# Tuning an antibody against the ATP synthase epsilon subunit

The target is the ATP synthase F1 sector epsilon subunit from Bacteroidales.

Target sequence: MLFLTIISPEKILFKGNVENVLVPGELGEFEILMNHAPIISTLIKGRIVYTIGSEKKEITINGGFVEVKKNEVNLCVEL

Starting antibody Fv, each chain numbered sequentially: VH: QVQLVQSGAEVKKPGASVKVSCKAFGYTDTLDPHHWVRQAPGQGLEWVGWISPRDGETNYAQKFQGRVTMTRDTSISTAYMELSRLRSDDTAVYYCARENFLEDVIDVIAYWGQGTMVTVSS VL: DIQMTQSPSSVSASVGDRVTIACRASQSIFLLLNWYQQRPGKAPQLLIYATDELTSGVPSRFSGSGSGTDFTLTINSLQPEDFATYYCQQDLSSILTFGGGTKLEIK

Computed backbone of the complex, before any changes:
């Protein structure tokens, strides 16, 4: 499983366990699954989509960055 | 109503092993890990590790690597923590703990078992 | 790992007093800081999550503040039932890291 944290300067947008995360990378959307290689990447305006069990959730962002390591996904974003 | 119920107190000799169980009632989220936290008499809270109920993935605190084994049986909603090669400083109350998803935004540890006293003495 | 440092380790106060407990993280944890209350002989209970969000049923005399590395728990108008040990806990990573605890004693 993935441990997802989504934060903005002003508040916590999500913190929890998820199946997967889709993020708006500079070269296109990409999906983060379990055991993804470590990465730090810039995010552009777009959507973050994440799956909790069988439910998909979505947050629209204006940009940010993602850090992935050891199945922990940290998203620092601007709304 | 979520409730975590742990197995009873254990008295063990140095070098033995102990296995503590934790059964969850009313808990519906199967993604959140089972956490184990211990507390030696008069001391603070110390995280031991977690086990994912979905795939059995574990993550142990470095100090317990090689001595702790966590397992689960999803058919009965029960997690187990086994600690081997016990020594006197393993004497503690062992808690299981699980997350509650608050405000549809944040998982936070909100459910605790009653604790299991494990005493290690000669 | 993220280290959590609480101060003071104990405090003596009277009913009606205002008490402040500090918690420091070894790196920024943004707003991902929880507070737990543990009464003698009981399991810990979640008091405050996400720095300043009171858990359902927690009296309004409790409040939390801070961000980044420095956080505080404040109890306004201390009551006899507030006699307990308080722990901060970082919530940024998948592991649980607790502060050392602050024991609140009644004078």
């Amino acid at each position: 499983m993935l441990f997802l944290t989504i934060i903005s300067p002003e508040k916590i947008l999500f913190k929890g366990n998820v199946e997967n995360v889709l993020v708006p990378g500079e070269l296109g959307e990409f999906e983060i699954l379990m055991n993804h290689a470590p990465i730090i990447s810039t995010l552009i305006k777009g959507r973050i989509v994440y799956t909790i069990g069988s439910e998909k959730k979505e947050i629209t962002i204006n940009g940010g960055f993602v850090e992935v390591k050891k199945n922990e996904v940290n998203l620092c974003v601007e709304l | 109503q979520v409730q975590l119920v742990q197995s009873g107190a254990e008295v063990k000799k140095p070098g033995a092993s102990v296995k503590v169980s934790c059964k969850a009632f009313g808990y519906t989220d199967t993604l959140d890990p089972h956490h184990w936290v211990r507390q030696a008499p008069g001391q603070g809270l110390e995280w031991v590790g977690w086990i994912s109920p979905r795939d059995g993935e574990t993550n142990y605190a470095q100090k317990f690597q090689g001595r702790v084994t966590m397992t689960r049986d999803t058919s009965i909603s029960t997690a187990y923590m086994e600690l081997s090669r016990l020594r006197s400083d393993d004497t503690a109350v062992y808690y299981c703990a699980r997350e509650n998803f608050l405000e549809d935004v944040i998982d936070v540890i909100a459910y605790w078992g009653q604790g299991t006293m494990v005493t290690v003495s000669s | 790992d993220i280290q959590m440092t609480q101060s003071p380790s104990s405090v003596s106060a009277s009913v009606g007093d205002r008490v402040t407990i500090a918690c420091r993280a070894s790196q920024s944890i943004f707003l991902l800081l929880n507070w737990y209350q543990q009464r003698p002989g009981k399991a810990p209970q979640l008091l405050i999550y996400a720095t300043d969000e009171l858990t359902s049923g927690v009296p309004s005399r409790f409040s939390g503040s801070g961000s980044g590395t420095d956080f505080t728990l404040t109890i306004n108008s201390l009551q006899p039932e507030d006699f307990a040990t308080y722990y901060c806990q970082q919530d940024l990573s998948s592991i649980l890291t607790f502060g050392g605890g602050t024991k609140l004693e009644i004078k």

All structures and binding changes here are computed predictions, not laboratory observations.

## Design 1

Heavy p.Leu31Arg replaces a leucine lying against target Asn17, Val18 and Glu19, and light p.Leu32Phe replaces one touching target Ile12 and Lys15. When both enter the starting antibody, our first incumbent, predicted binding declines sharply. No reliable binding pose emerges, and the original contacts don't explain why.

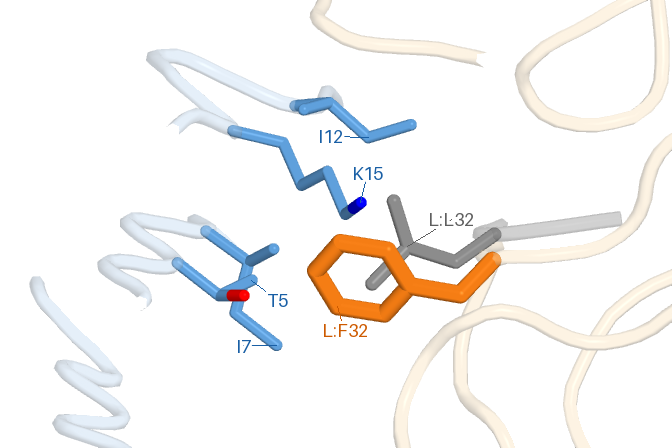
Light p.Leu32Phe overlaid on the earlier pose, with the old side chain gray, the new one orange, and target Thr5, Ile7, Ile12 and Lys15 blue. Dashes in these pictures mark polar contacts in a single prediction; the text follows the consensus of the predictions, so the two can differ.

## Design 2

Next come heavy p.Ser52Asn, where serine grazes target Met1, and light p.Phe30Asp, where phenylalanine rests on target Ile7 and Cys76. Predicted affinity worsens greatly. The antibody cannot be placed confidently, perhaps because a charge now faces a greasy surface.

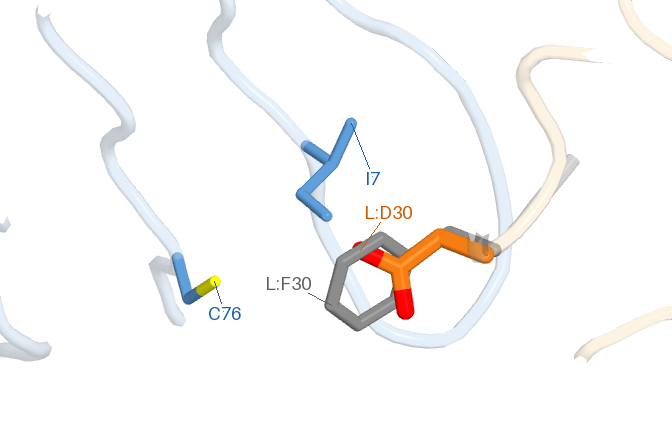
Light p.Phe30Asp overlaid on the earlier pose, beside target Ile7 and Cys76.

## Design 3

Heavy p.Asp107Glu lengthens a residue running along target Lys15, Gly16 and Asn17, while light p.Leu32Phe returns beside target Ile12 and Lys15. This form is predicted to perform better than the incumbent, and replaces it.

Heavy Glu107 keeps the old contacts and adds hydrogen bonds to target Lys15 and Asn17. Light Phe32 extends its packing to target Thr5 and Ile7. Elsewhere, light Phe30 and heavy Phe101 gain contacts while heavy Leu31 and Asp32 lose some. Longer polar reach and broader hydrophobic cover could both contribute.

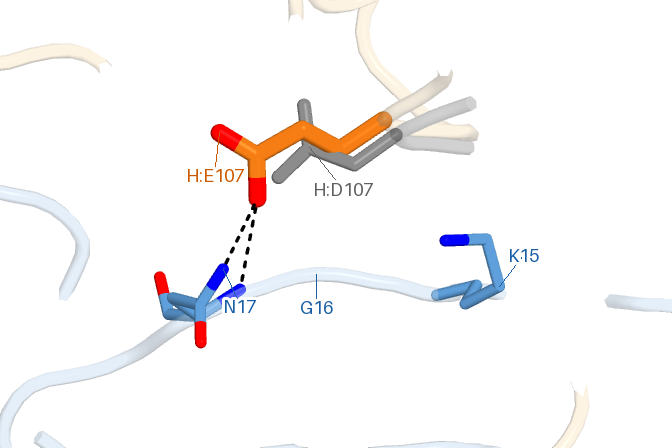
Heavy p.Asp107Glu with target Lys15, Gly16 and Asn17.

## Design 4

Heavy p.Glu107Lys reverses the charge beside target Lys15 through Asn17, and light p.Leu31Phe enlarges a residue touching target Ile12. Introducing them lowers predicted affinity steeply. The pose is uncertain, but lysine cannot accept hydrogen bonds as glutamate's side chain does, and it may repel target Lys15.

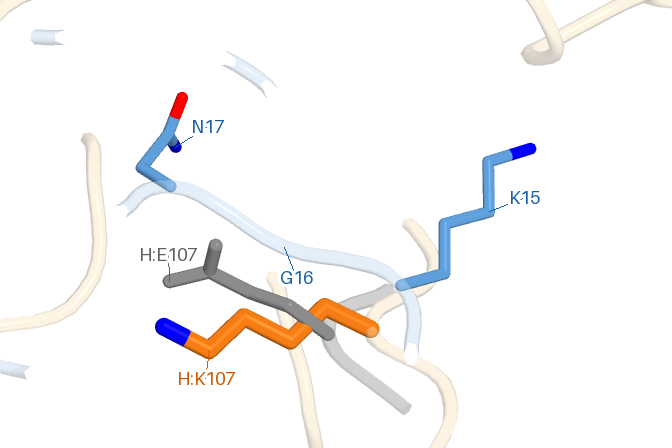
Heavy p.Glu107Lys with target Lys15, Gly16 and Asn17.

## Design 5

Heavy p.Arg54His replaces an arginine that touches target Met1 and forms a salt bridge with Glu19. Light p.Phe30Leu removes a ring covering target Ile7 and Pro9 through Ile12. The prediction: binding is far down.

Histidine only brushes the arginine's partners, and leucine retains just target Ile7. Both replacements seem to lack the necessary reach.

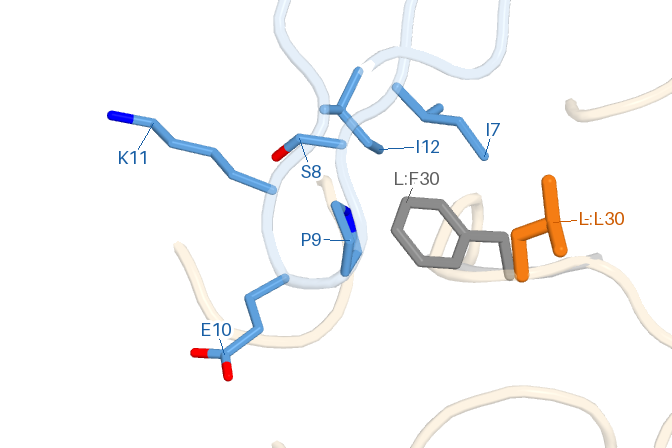
Light p.Phe30Leu with target Ile7 through Ile12.

## Design 6

Heavy p.Phe101Leu removes a ring contacting target Phe14, Gly16 and Ile52, and light p.Phe30Arg removes the one over target Ile7 and Pro9 through Ile12. With these mutations, modelled affinity falls heavily.

Leucine keeps only target Ile52, and arginine only target Ile7. Heavy Glu107 and light Ser94 also lose hydrogen bonds, suggesting that reduced packing loosens the wider interface.

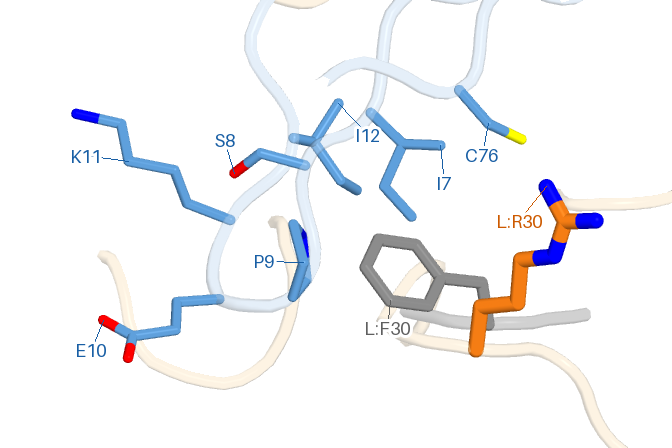
Light p.Phe30Arg with target Ile7 through Ile12 and Cys76.

## Design 7

Heavy p.Arg54Lys shortens the partner of target Met1 and Glu19, while light p.Phe32Gly deletes the ring against target Thr5, Ile7, Ile12 and Lys15. When they enter the incumbent, predicted binding declines drastically. No convincing pose results, and glycine plausibly leaves a hole in the packing.

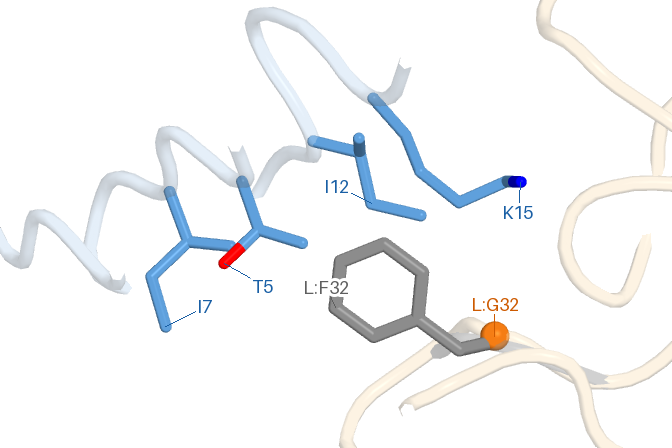
Light p.Phe32Gly overlaid on the earlier pose, beside target Thr5, Ile7, Ile12 and Lys15.

## Design 8

A lone mutation, light p.Leu96Tyr, enlarges a residue with no consistent target contact. Predicted affinity worsens considerably. Tyrosine is responsible in this background, but without a dependable pose the reason is unclear.

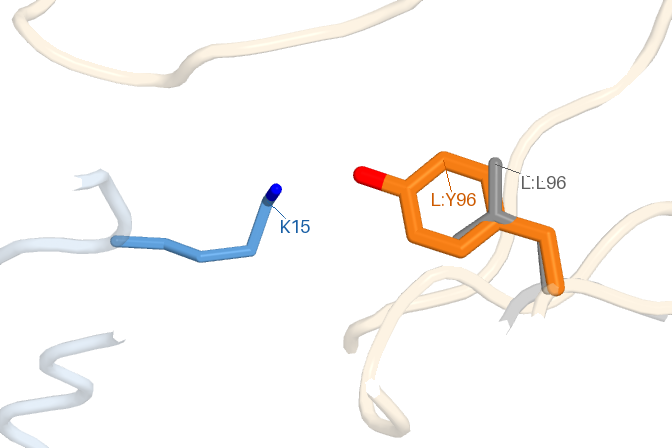
Light p.Leu96Tyr overlaid on the earlier pose, near target Lys15.

## Design 9

Light p.Phe32Trp expands the ring on target Thr5, Ile7, Ile12 and Lys15. Light p.Ser94Asp replaces a serine that touches target Phe3 and hydrogen-bonds to Glu72. This form is predicted to perform far worse than the incumbent.

Its placement is unresolved. Tryptophan may be too bulky, and aspartate may repel target Glu72.

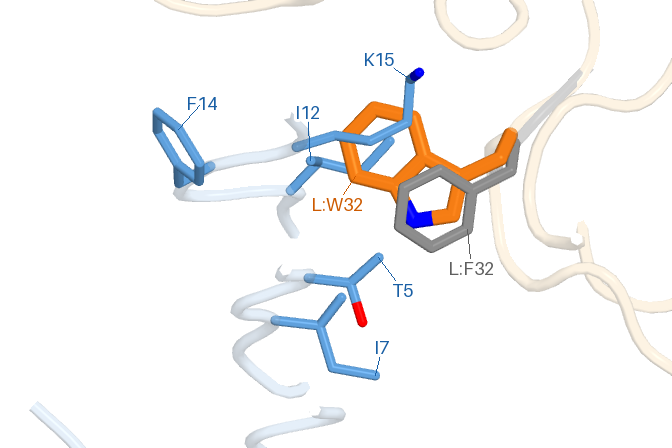
Light p.Phe32Trp overlaid on the earlier pose, beside target Thr5, Ile7, Ile12, Phe14 and Lys15.

## Design 10

Heavy p.Asp55Gly removes a side chain hydrogen-bonded to the backbone of target Met1, and light p.Leu31His changes a contact with target Ile12. Introducing the pair greatly lowers computed affinity. No trustworthy pose appears; losing the bond or putting a polar ring against isoleucine could be the cause.

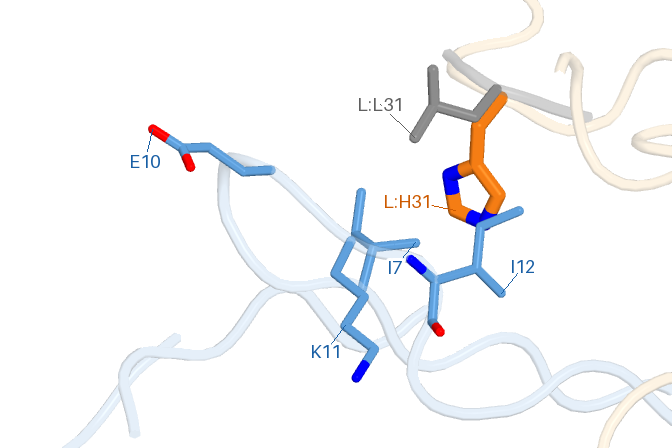
Light p.Leu31His overlaid on the earlier pose, beside target Ile7, Glu10, Lys11 and Ile12.

## Design 11

Heavy p.Phe101Met swaps the ring on target Phe14, Gly16 and Ile52 for a flexible chain. Light p.Ser93Thr alters a serine skimming target Phe3 and Glu72. Predicted binding is up, and this becomes the incumbent.

Methionine retains only target Phe14, and threonine makes no lasting contact, so the contacts don't account for the gain.

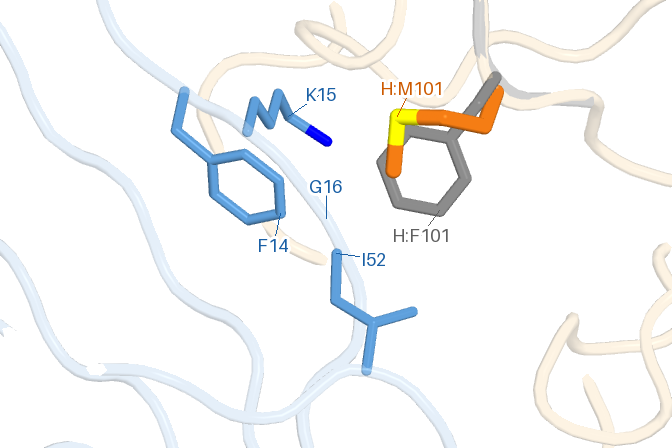
Heavy p.Phe101Met with target Phe14, Lys15, Gly16 and Ile52.

## Design 12

Heavy p.Pro33Asn replaces a proline resting on target Met1, and heavy p.Arg54Lys changes the salt-bridge partner of target Glu19. With both in place, expected affinity falls.

Lysine preserves the bridge and touches target Met1, but asparagine merely grazes target Asn17. That target residue gains a hydrogen bond with heavy Leu31 and loses one with heavy Glu99. Removing proline's rigidity may rearrange the loop unfavorably.

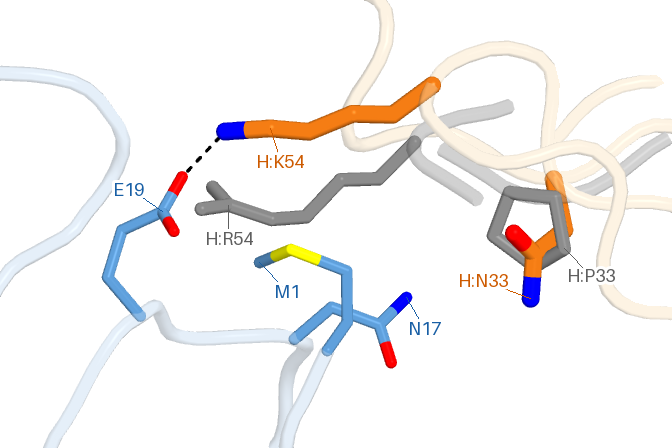
Heavy p.Arg54Lys and p.Pro33Asn with target Met1, Asn17 and Glu19.

## Design 13

Heavy p.Asp55Glu alters a glancing contact with target Met1 and Met34, and heavy p.Asp104Tyr alters another with target Phe14 and Lys57. When both join the incumbent, predicted binding declines steeply.

Glutamate remains peripheral, and tyrosine finds no stable partner. Meanwhile, light Phe30 loses target Pro9, Glu10 and Lys11, so the harm may be indirect.

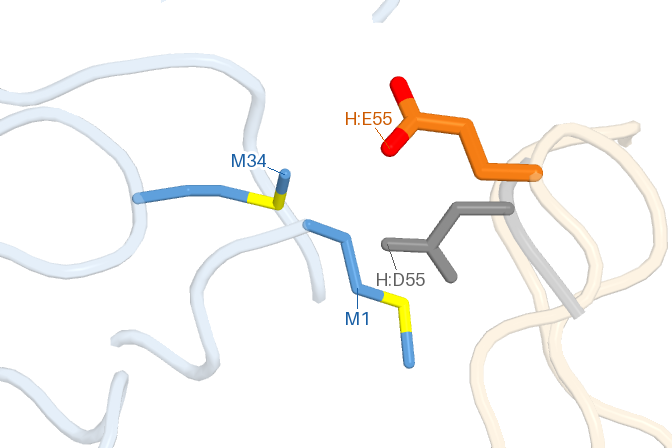
Heavy p.Asp55Glu with target Met1 and Met34.

## Design 14

Now come heavy p.Leu31Arg, where leucine lies against target Glu19, and light p.Leu92Lys, where leucine has no regular target contact. Predicted affinity improves, and both carry forward.

Arginine reaches target Ile52 and Gly53, hydrogen-bonding to the isoleucine's backbone, while lysine skims target Phe3 and Thr5. Heavy Pro33 lets go of target Met1. The arginine's new foothold is a plausible explanation, though the lysine may contribute.

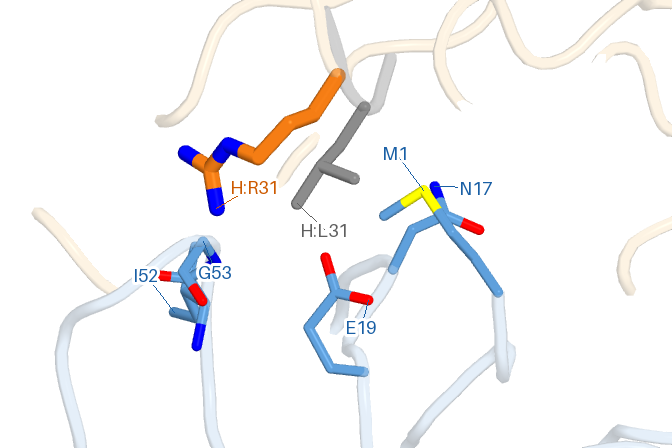
Heavy p.Leu31Arg with target Met1, Asn17, Glu19, Ile52 and Gly53.

## Design 15

Light p.Leu96Tyr returns alone, again replacing a leucine with no settled target partner. This form is predicted to bind better than the incumbent, and takes over.

Tyrosine packs against target Phe3 and hydrogen-bonds to Lys15, apparently using both its ring and its hydroxyl. Heavy Asp55 also regains its bond to target Met1, and light Ser94 packs against target Glu72. The contrast with design 8 suggests that the intervening mutations help accommodate the ring.

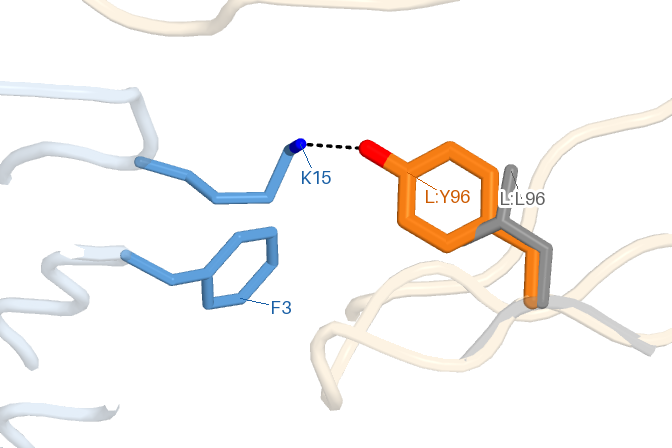
Light p.Leu96Tyr with target Phe3 and Lys15.

## Design 16

Light p.Phe30Glu and p.Phe32His replace two rings that together cover target Thr5, Ile7, Pro9 through Ile12, and Lys15. Introducing them lowers modelled affinity dramatically. No clear pose remains, probably because these polar residues suit the target's isoleucines poorly.

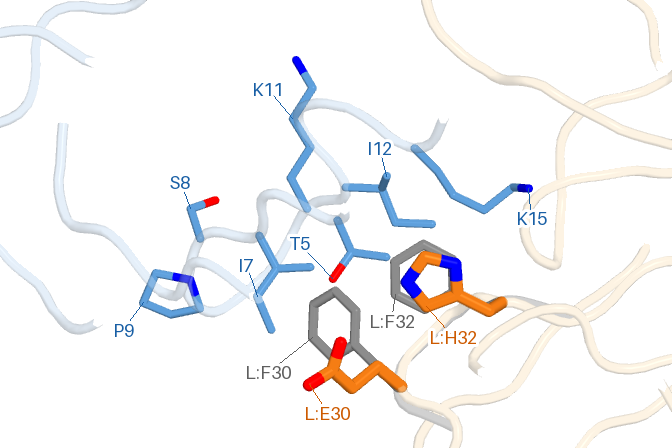
Light p.Phe30Glu and p.Phe32His overlaid on the earlier pose, with target residues including Ile7, Pro9, Ile12 and Lys15.

## Design 17

Light p.Phe32Asp puts an acid where the ring meets target Thr5, Ile7, Ile12 and Lys15. Light p.Lys92Leu reverts a lysine brushing target Phe3, Thr5 and Asn74. The prediction: binding is sharply down. The pose is unreliable, and the cost of burying a charge against isoleucines is a likely reason.

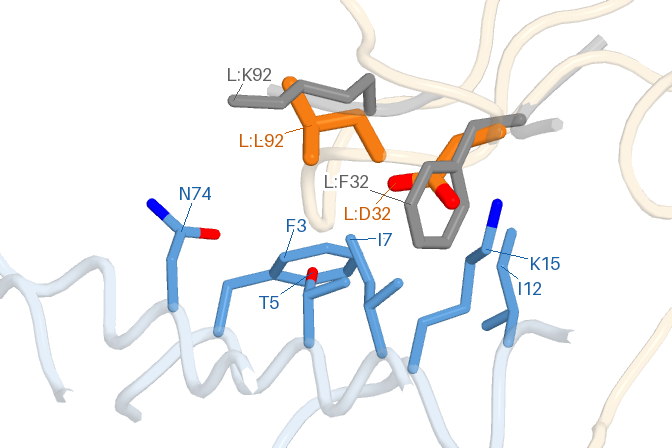
Light p.Phe32Asp and p.Lys92Leu with target Phe3, Thr5, Ile7, Ile12, Lys15 and Asn74.

## What this target wants

Design 15 is the overall best, predicted to bind far better than the start. It carries heavy p.Leu31Arg, p.Phe101Met and p.Asp107Glu, plus light p.Leu32Phe, p.Leu92Lys, p.Ser93Thr and p.Leu96Tyr.

Final sequence: VH: QVQLVQSGAEVKKPGASVKVSCKAFGYTDTRDPHHWVRQAPGQGLEWVGWISPRDGETNYAQKFQGRVTMTRDTSISTAYMELSRLRSDDTAVYYCARENMLEDVIEVIAYWGQGTMVTVSS VL: DIQMTQSPSSVSASVGDRVTIACRASQSIFLFLNWYQQRPGKAPQLLIYATDELTSGVPSRFSGSGSGTDFTLTINSLQPEDFATYYCQQDKTSIYTFGGGTKLEIK

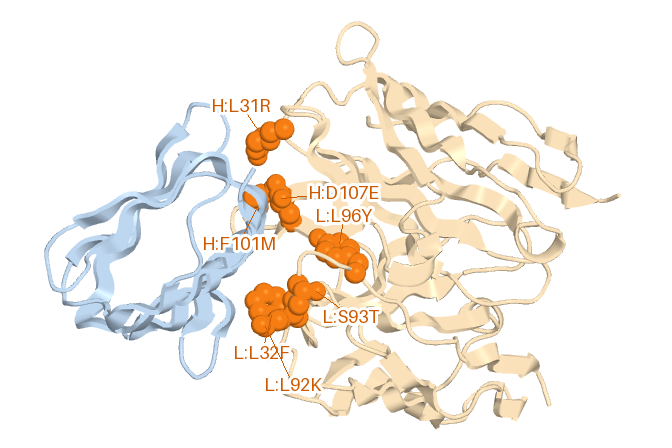
The final complex, with the target pale blue, the antibody pale orange and the mutated side chains as orange spheres.

The predictions favor hydrophobic cover around target Ile7 and Ile12, supplied by light Phe30, Leu31 and Phe32. Alongside it, heavy Val105 and Glu107 form backbone hydrogen bonds with target Lys15, the glutamate reaches target Asn17, and heavy Met101 offers a nonpolar partner to target Phe14. Target Lys15 is also held by an acid, light Asp91, and a hydroxyl-bearing ring, light Tyr96.

Around this core, they favor long, positive side chains at heavy 31 and 54, reaching target Ile52 and Glu19 respectively, and a small hydrogen-bonding residue at light 94 for target Glu72.

They argue against shrinking or charging the rings at light 30 and 32, tryptophan at light 32, and like charges beside target Lys15 or Glu72, although these warnings all come from paired mutations. Context matters too: heavy Arg31, light Phe32 and light Tyr96 each appear in a rejected design before joining an improved one.